The target is a transcription regulator from Thermococcaceae.

Target sequence: MKVRDVLDKLDEKQKRTVMQCSETCSMPDLDREVDIHIDDEMIRFLKAISNPLRFRILKLLRDNWMCVCLISKILEQDQTLISHHLRTLKTLNLIDERKEGKMHFYRINRDVLEEYLAKVREGLV

Starting minibinder sequence: GREEKIRAYEEWQERMIARQARKAEEVKAEVRRQGGGEGARERLERLLDEAFPEDDEEALAFFLAYLAVLA

Modelled complex:
């Protein structure tokens, strides 16, 4: 599949977005062959971490178990919004949950994260 | 240059986070208008799922552009 074939599939809003990004980098050769097959799980992972608030949550949870209250205070965000993002990350298996008493603590699921990082590395490197 | 692209991404991040905070407040206000009691939590969660889907094409595009700058 050539680059021009991919660009021809974009709608006008998407084309404008690409043009904005390309003003600061070189456009690729339109006749260049590209392999754009992407593992659906890799895309799902990238979409999950692309949300700025979810990414910041993951950075906090990298090395520590934390409750929603502490996460909310550190990030200066509403606890309801943080809880929502934690549910999203939990559904995607990117974080573990541990209950101690009535408190819920979260931390990155290292096995899942490493699996996704390995897939990204293999696909890009 | 590279520093300008990083700064633009960081500015976009702050705008996106502020948008999420405002939208979360709007969702909470709507649930309160509909009345508390039974089902309010389920309505809140559903409205939050609609407001903040698992993915966001804009966020993904900006994130990928940022990774390209770092490479």
């Amino acid at each position: 599949m050539k680059v021009r074939d991919v660009l021809d599939k974009l709608d006008e809003k998407q084309k404008r977005t690409v043009m904005q990004c390309s003003e600061t980098c070189s456009m690729p050769d339109l006749d260049r062959e590209v392999d754009i097959h992407i593992d659906d799980e890799m895309i799902r992972f990238l979409k999950a971490i692309s949300n700025p608030l979810r990414f910041r949550i993951l950075k906090l949870l990298r090395d520590n178990w934390m409750c929603v209250c502490l996460i909310s205070k550190i990030l200066e965000q509403d606890q309801t919004l943080i809880s929502h993002h934690l549910r999203t990350l939990k559904t995607l298996n990117l974080i573990d949950e541990r209950k101690e008493g009535k408190m819920h603590f979260y931390r990155i699921n290292r096995d899942v994260l490493e699996e996704y990082l390995a897939k990204v590395r293999e696909g890009l490197v | 240059g590279r520093e300008e692209k990083i700064r633009a991404y960081e500015e976009w991040q702050e705008r996106m986070i502020a948008r999420q905070a405002r939208k979360a407040e709007e969702v909470k206000a709507e649930v309160r208008r509909q009345g508390g009691g039974e089902g309010a939590r389920e309505r809140l969660e559903r409205l939050l799922d609609e407001a903040f889907p698992e993915d966001d094409e804009e966020a993904l595009a900006f994130f990928l552009a940022y990774l390209a700058v770092l490479a």

Every structure and every effect on binding described here is a computational prediction, not a measurement.

The first trial mutates the binder's leucine 48 to histidine. In helix 2, the leucine rests against the target's His84. What happens to predicted binding is that it goes down, so the starting design remains the current lead. The histidine reaches the target's Thr80 as well as His84, but its polar ring may suit this surface less well than an aliphatic side chain.

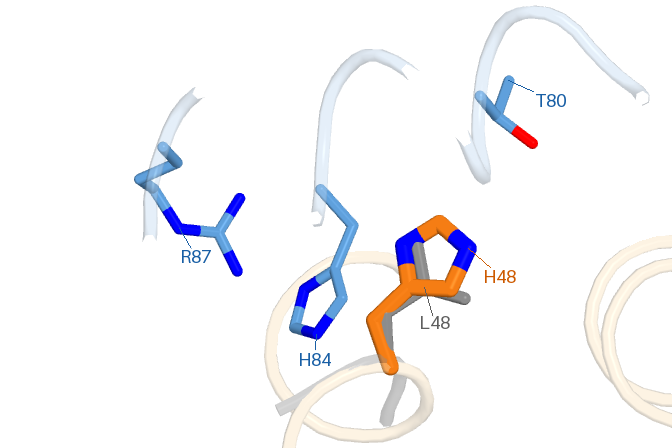
Leucine 48 to histidine, with the old side chain in gray, the new one in orange, and target Thr80, His84 and Arg87 in blue. In every panel, a dashed line is a polar contact in that particular model; the description keeps to bonds found in a majority of the models.

Trial 2 changes the binder's isoleucine 17 to leucine and leucine 44 to methionine. The first, in helix 1, touches target Pro52 and Arg56; the second, in helix 2, touches target Thr80. The expected effect is that binding gets weaker, and neither mutation is kept. Methionine still meets Thr80, while the new leucine trades Arg56 for target Leu53. Isoleucine's branching may fit better, although either mutation could be responsible.

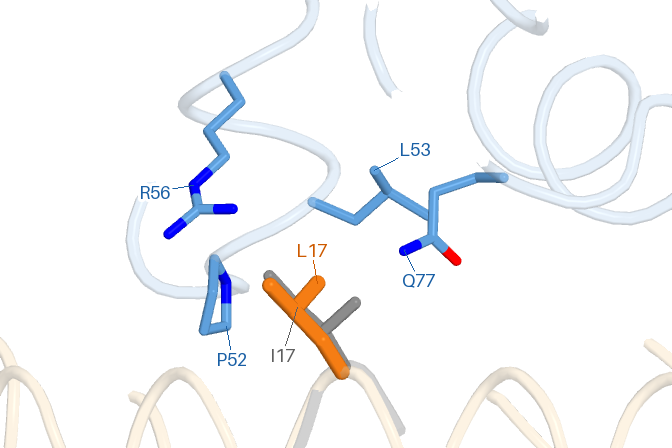
Isoleucine 17 to leucine, beside target Pro52, Leu53, Arg56 and Gln77.

Trial 3 mutates glutamate 45 to tyrosine and aspartate 49 to histidine in binder helix 2. The glutamate lies against target Arg87, and the aspartate grazes target His84 and Arg87. The complex is likely far looser than with the current lead, and the pair is dropped. The variant cannot be placed reliably on the target. Removing two negative charges near an arginine may be costly.

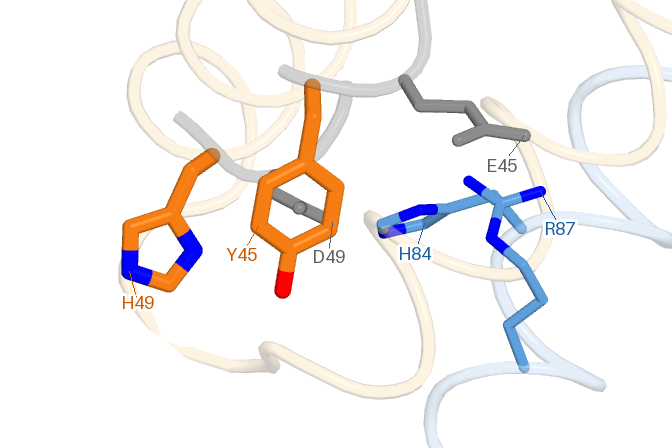
Glutamate 45 to tyrosine and aspartate 49 to histidine, overlaid on the earlier design's pose near target His84 and Arg87.

Trial 4 changes glutamine 20 to methionine in binder helix 1, where the glutamine hydrogen-bonds to target Asn51 and His85. Predicted binding falls sharply, so glutamine stays. No dependable bound arrangement emerges. Methionine is similar in size but lacks the amide, which suggests that hydrogen bonding matters here.

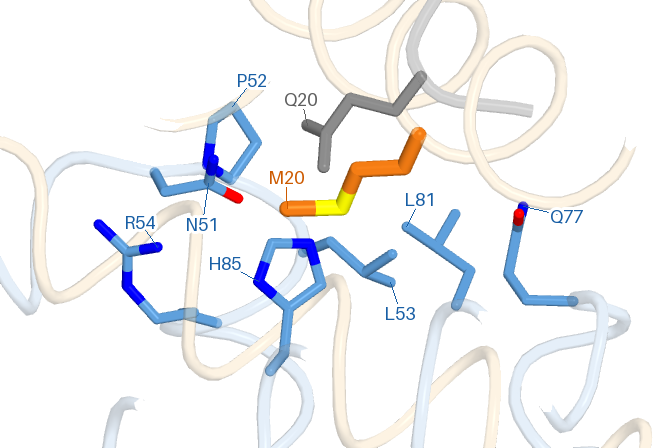
Glutamine 20 to methionine, overlaid on the earlier design's pose among target residues including Asn51, Leu81 and His85.

Trial 5 combines the binder mutations glutamate 45 to tyrosine and phenylalanine 63 to serine. The glutamate contacts target Arg87, and the phenylalanine, in helix 3, covers target Ile49 and Ser50. Binding is expected to get much weaker, and both are discarded. The binder's placement is uncertain. Losing the ring's packing is a plausible cause, but so is the tyrosine, which also appears in trial 3.

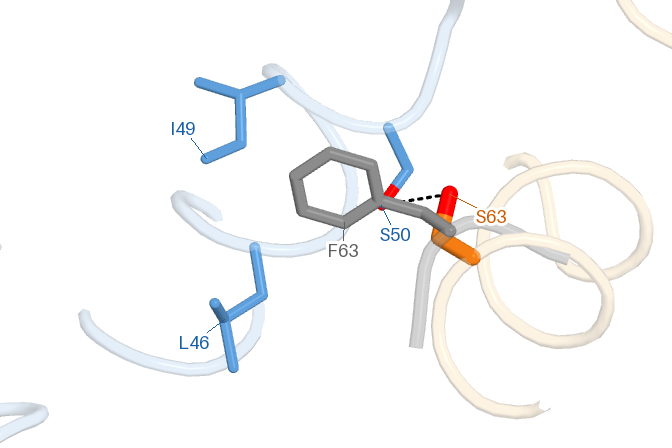
Phenylalanine 63 to serine, beside target Leu46, Ile49 and Ser50.

Trial 6 mutates methionine 16 to phenylalanine and glutamate 25 to glutamine in binder helix 1. The methionine touches target Pro52, and the glutamate sits near target Asp78. The resulting complex is likely tighter, and this variant becomes the current lead. Phenylalanine spans target Asn51 and Pro52, glutamine hydrogen-bonds to Asp78, and binder Glu54 gains packing against target Arg44. Aromatic rings often sit well on proline, and the amide removes a repulsion between like charges, so either mutation or both may help.

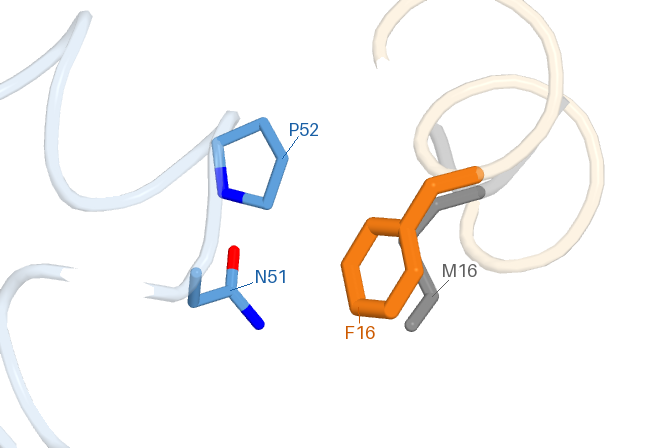
Methionine 16 to phenylalanine, beside target Asn51 and Pro52.

Trial 7 changes the binder's glutamine 20 to glutamate and phenylalanine 52 to methionine. The glutamine hydrogen-bonds to target Asn51 and His85. The phenylalanine, in a loop, nestles against target Leu81 and His84, with a backbone hydrogen bond to the latter. Computed binding goes down steeply, leaving the current lead in place. There is no trustworthy pose to inspect. Glutamate's inability to donate a side-chain hydrogen bond could matter, as could the missing ring.

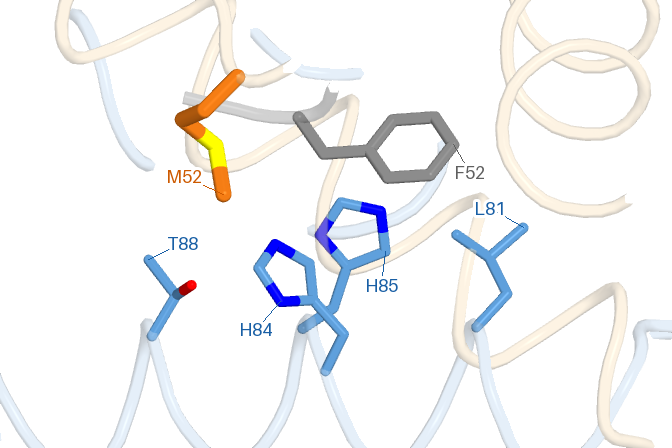
Phenylalanine 52 to methionine, overlaid on the earlier design's pose near target Leu81, His84, His85 and Thr88.

Trial 8 mutates alanine 24 to valine in binder helix 1, where the alanine touches target Leu81. The predicted effect is that binding gets stronger, and valine joins the current lead. It keeps Leu81 and also reaches target Asp78 and Thr80, apparently filling space that alanine leaves open.

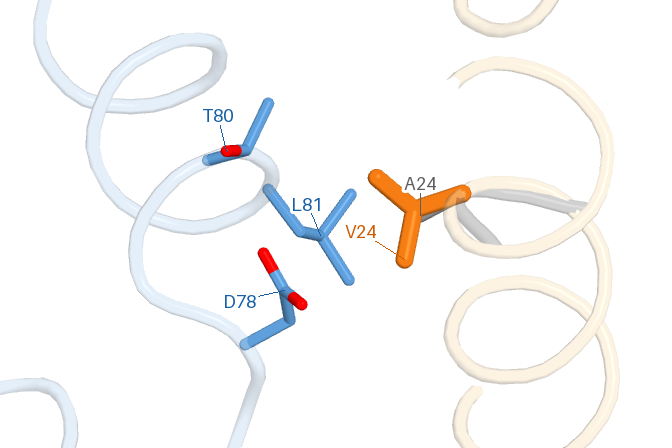
Alanine 24 to valine, with the old binder overlaid on the new pose near target Asp78, Thr80 and Leu81.

Trial 9 changes the binder's valine 24 to alanine and leucine 44 to arginine. The valine contacts target Asp78, Thr80 and Leu81, and the leucine contacts Thr80. The complex is likely looser, so neither mutation is retained. Alanine reaches only Leu81, arginine merely brushes Thr80, and binder Gln25 loses its hydrogen bond to Asp78. Thinner packing around Thr80 probably contributes.

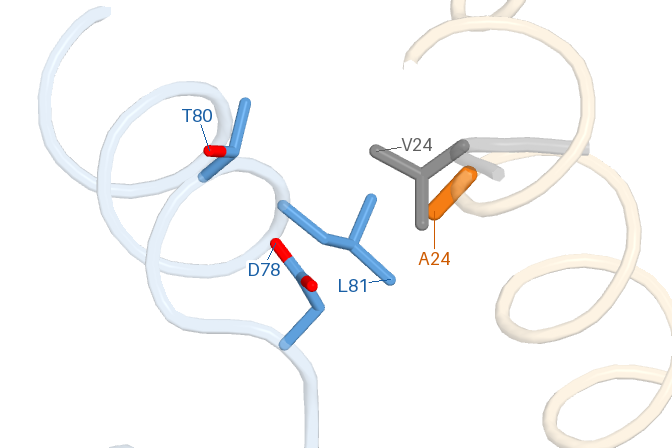
Valine 24 to alanine, beside target Asp78, Thr80 and Leu81.

Trial 10 mutates the binder's leucine 48 to phenylalanine and aspartate 55 to glutamate. The leucine now rests on target Thr80 and His84, while the aspartate, in a loop, forms a salt bridge with target Lys47. Predicted binding goes down, and the current lead stands. The salt bridge survives and the ring adds target Leu81, but binder Gln20 and Gln25 lose their hydrogen bonds to target His85 and Asp78, and binder Val24 leaves Thr80. The bulkier ring may gain its contact by displacing helix 1.

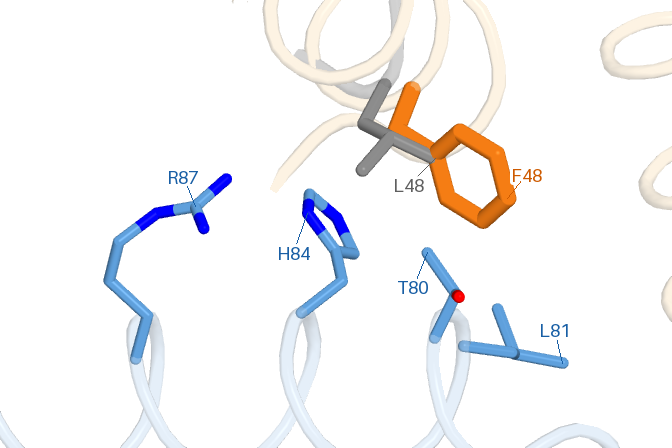
Leucine 48 to phenylalanine, beside target Thr80, Leu81, His84 and Arg87.

Trial 11 changes leucine 47 to methionine in binder helix 2, at a position without consistent target contact. Binding is expected to get neither stronger nor weaker, and leucine stays. Binder Lys28 gains a contact with target Thr80, but the methionine itself makes no lasting one, which may explain the tolerance.

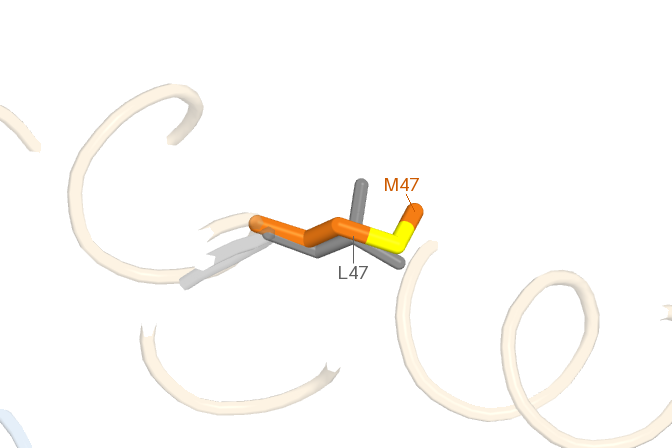
Leucine 47 to methionine, with no target residue near enough to draw.

Trial 12 mutates the binder's glycine 36 to leucine, in a loop, and phenylalanine 62 to proline, in helix 3. Neither original residue steadily touches the target. The complex is likely tighter, and both mutations enter the current lead. The new residues make no steady contact either. Binder Glu57 now lies against target Lys47, binder Asp55 loses its packing and salt bridge there, and binder Glu54 loses a backbone hydrogen bond to target Arg54. These contacts do not explain the gain.

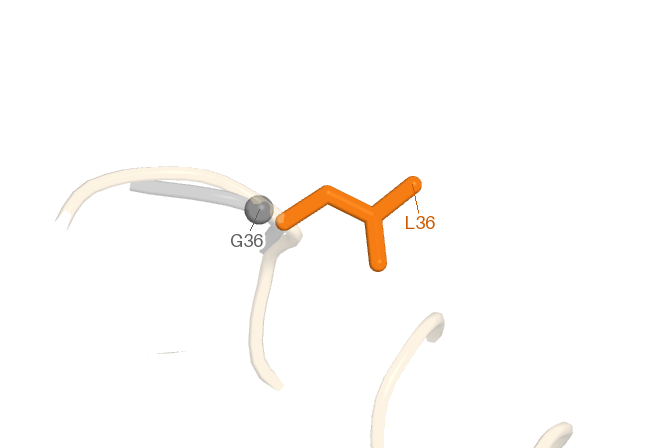
Glycine 36 to leucine, with no target residue near enough to draw.

Trial 13 changes the binder's leucine 48 to glutamine and phenylalanine 63 to threonine. The leucine meets target Thr80 and His84, and the phenylalanine meets target Ile49 and Ser50. Modelled binding drops sharply, and the pair is set aside. Glutamine keeps only His84, while threonine hydrogen-bonds to the Ser50 backbone but loses Ile49. That bond and the contacts gained elsewhere apparently cannot replace the nonpolar packing.

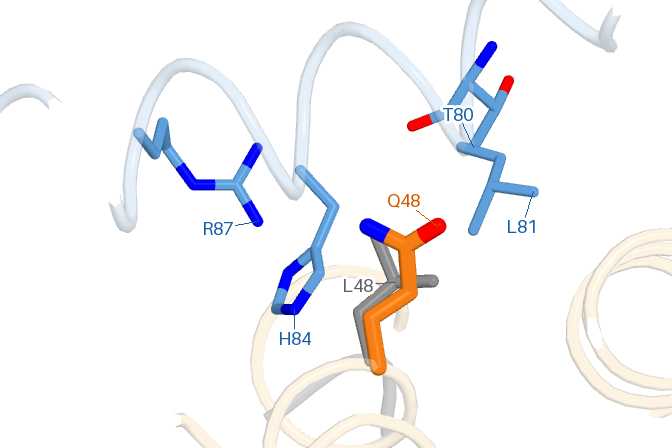
Leucine 48 to glutamine, beside target Thr80, Leu81, His84 and Arg87.

Trial 14 mutates the binder's leucine 48 to glycine, at the same contact with target Thr80 and His84. The computed effect is that binding gets much weaker, so leucine remains. Glycine makes a backbone hydrogen bond to target Asn51, suggesting a shifted binder. Although other contacts form, binder Phe52 loses its hydrogen bond to His84, and binder Glu54 its salt bridge with target Arg44. Glycine offers no side chain for packing and may also loosen helix 2.

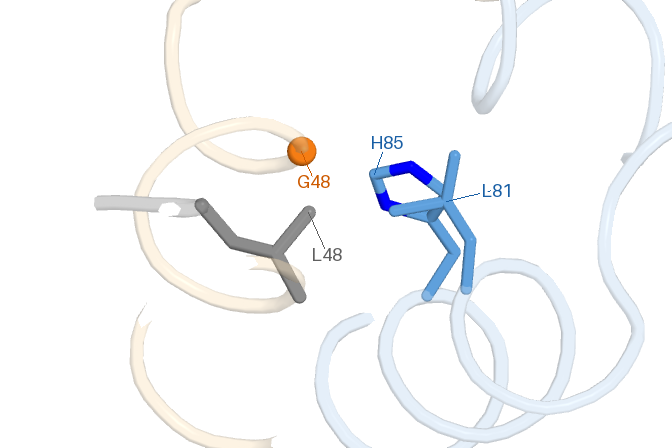
Leucine 48 to glycine, with the old binder overlaid on the new pose near target Leu81 and His85.

Trial 15 changes the binder's valine 24 to lysine and phenylalanine 52 to isoleucine. Both original residues touch target Leu81; the valine also meets target Asp78 and Thr80, and the phenylalanine target His84. The complex is likely far looser, and neither mutation is kept. With no reliable pose, one can only infer that a long charged side chain, the loss of the ring, or both disturb packing around Leu81.

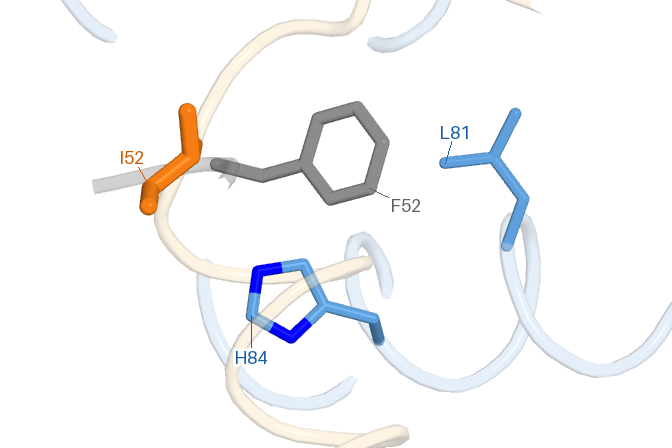
Phenylalanine 52 to isoleucine, overlaid on the earlier design's pose near target Leu81 and His84.

Trial 16 mutates the binder's glutamine 13 to tyrosine and aspartate 49 to serine. The glutamine, in helix 1, leans on target Pro52, and the aspartate skims target His84. Predicted binding goes down greatly, and the current lead holds. The new contacts cannot be established. Tyrosine may crowd Pro52, or the aspartate, also replaced in trial 3, may matter more than its light contact suggests.

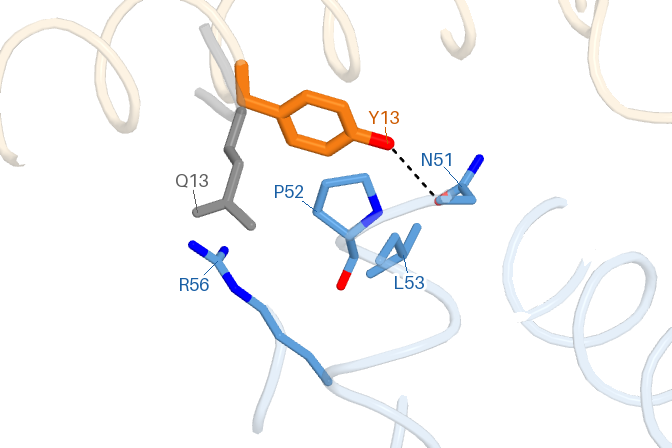
Glutamine 13 to tyrosine, beside target Asn51, Pro52, Leu53 and Arg56.

The best design overall comes from trial 12 and is predicted to bind far better than the start. It carries methionine 16 to phenylalanine, alanine 24 to valine, glutamate 25 to glutamine, glycine 36 to leucine and phenylalanine 62 to proline.

Final sequence: GREEKIRAYEEWQERFIARQARKVQEVKAEVRRQGLGEGARERLERLLDEAFPEDDEEALAPFLAYLAVLA

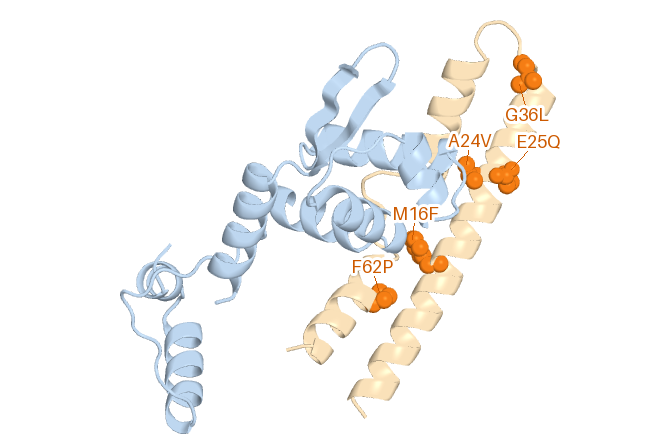
The whole final complex, with the target in pale blue, the binder in pale orange, and side chains that differ from the start as orange spheres.

The predictions favor a binder that covers the target's Thr80, Leu81 and His84 with well-fitted nonpolar side chains: valine at 24, leucines at 44 and 48, and phenylalanine at 52. Single mutations support the choices at 24 and 48, while the others rest on paired changes. Further packing comes from binder Phe16 and Ile17 around target Pro52, and from binder Leu60 and Phe63 along target Leu46, Lys47, Ile49 and Ser50.

Among polar contacts, the predictions favor glutamine at binder position 20, facing target His85. The best design also offers Gln25 and Lys28 to target Asp78, and its Glu14 and Glu54 form salt bridges with target Arg56 and Arg44. The clearest things to avoid are losing the amide at binder position 20 and placing histidine or glycine at 48. Paired trials also caution against extra bulk at 48, removing the rings at 52 and 63, and replacing the acidic residues at 45 and 49.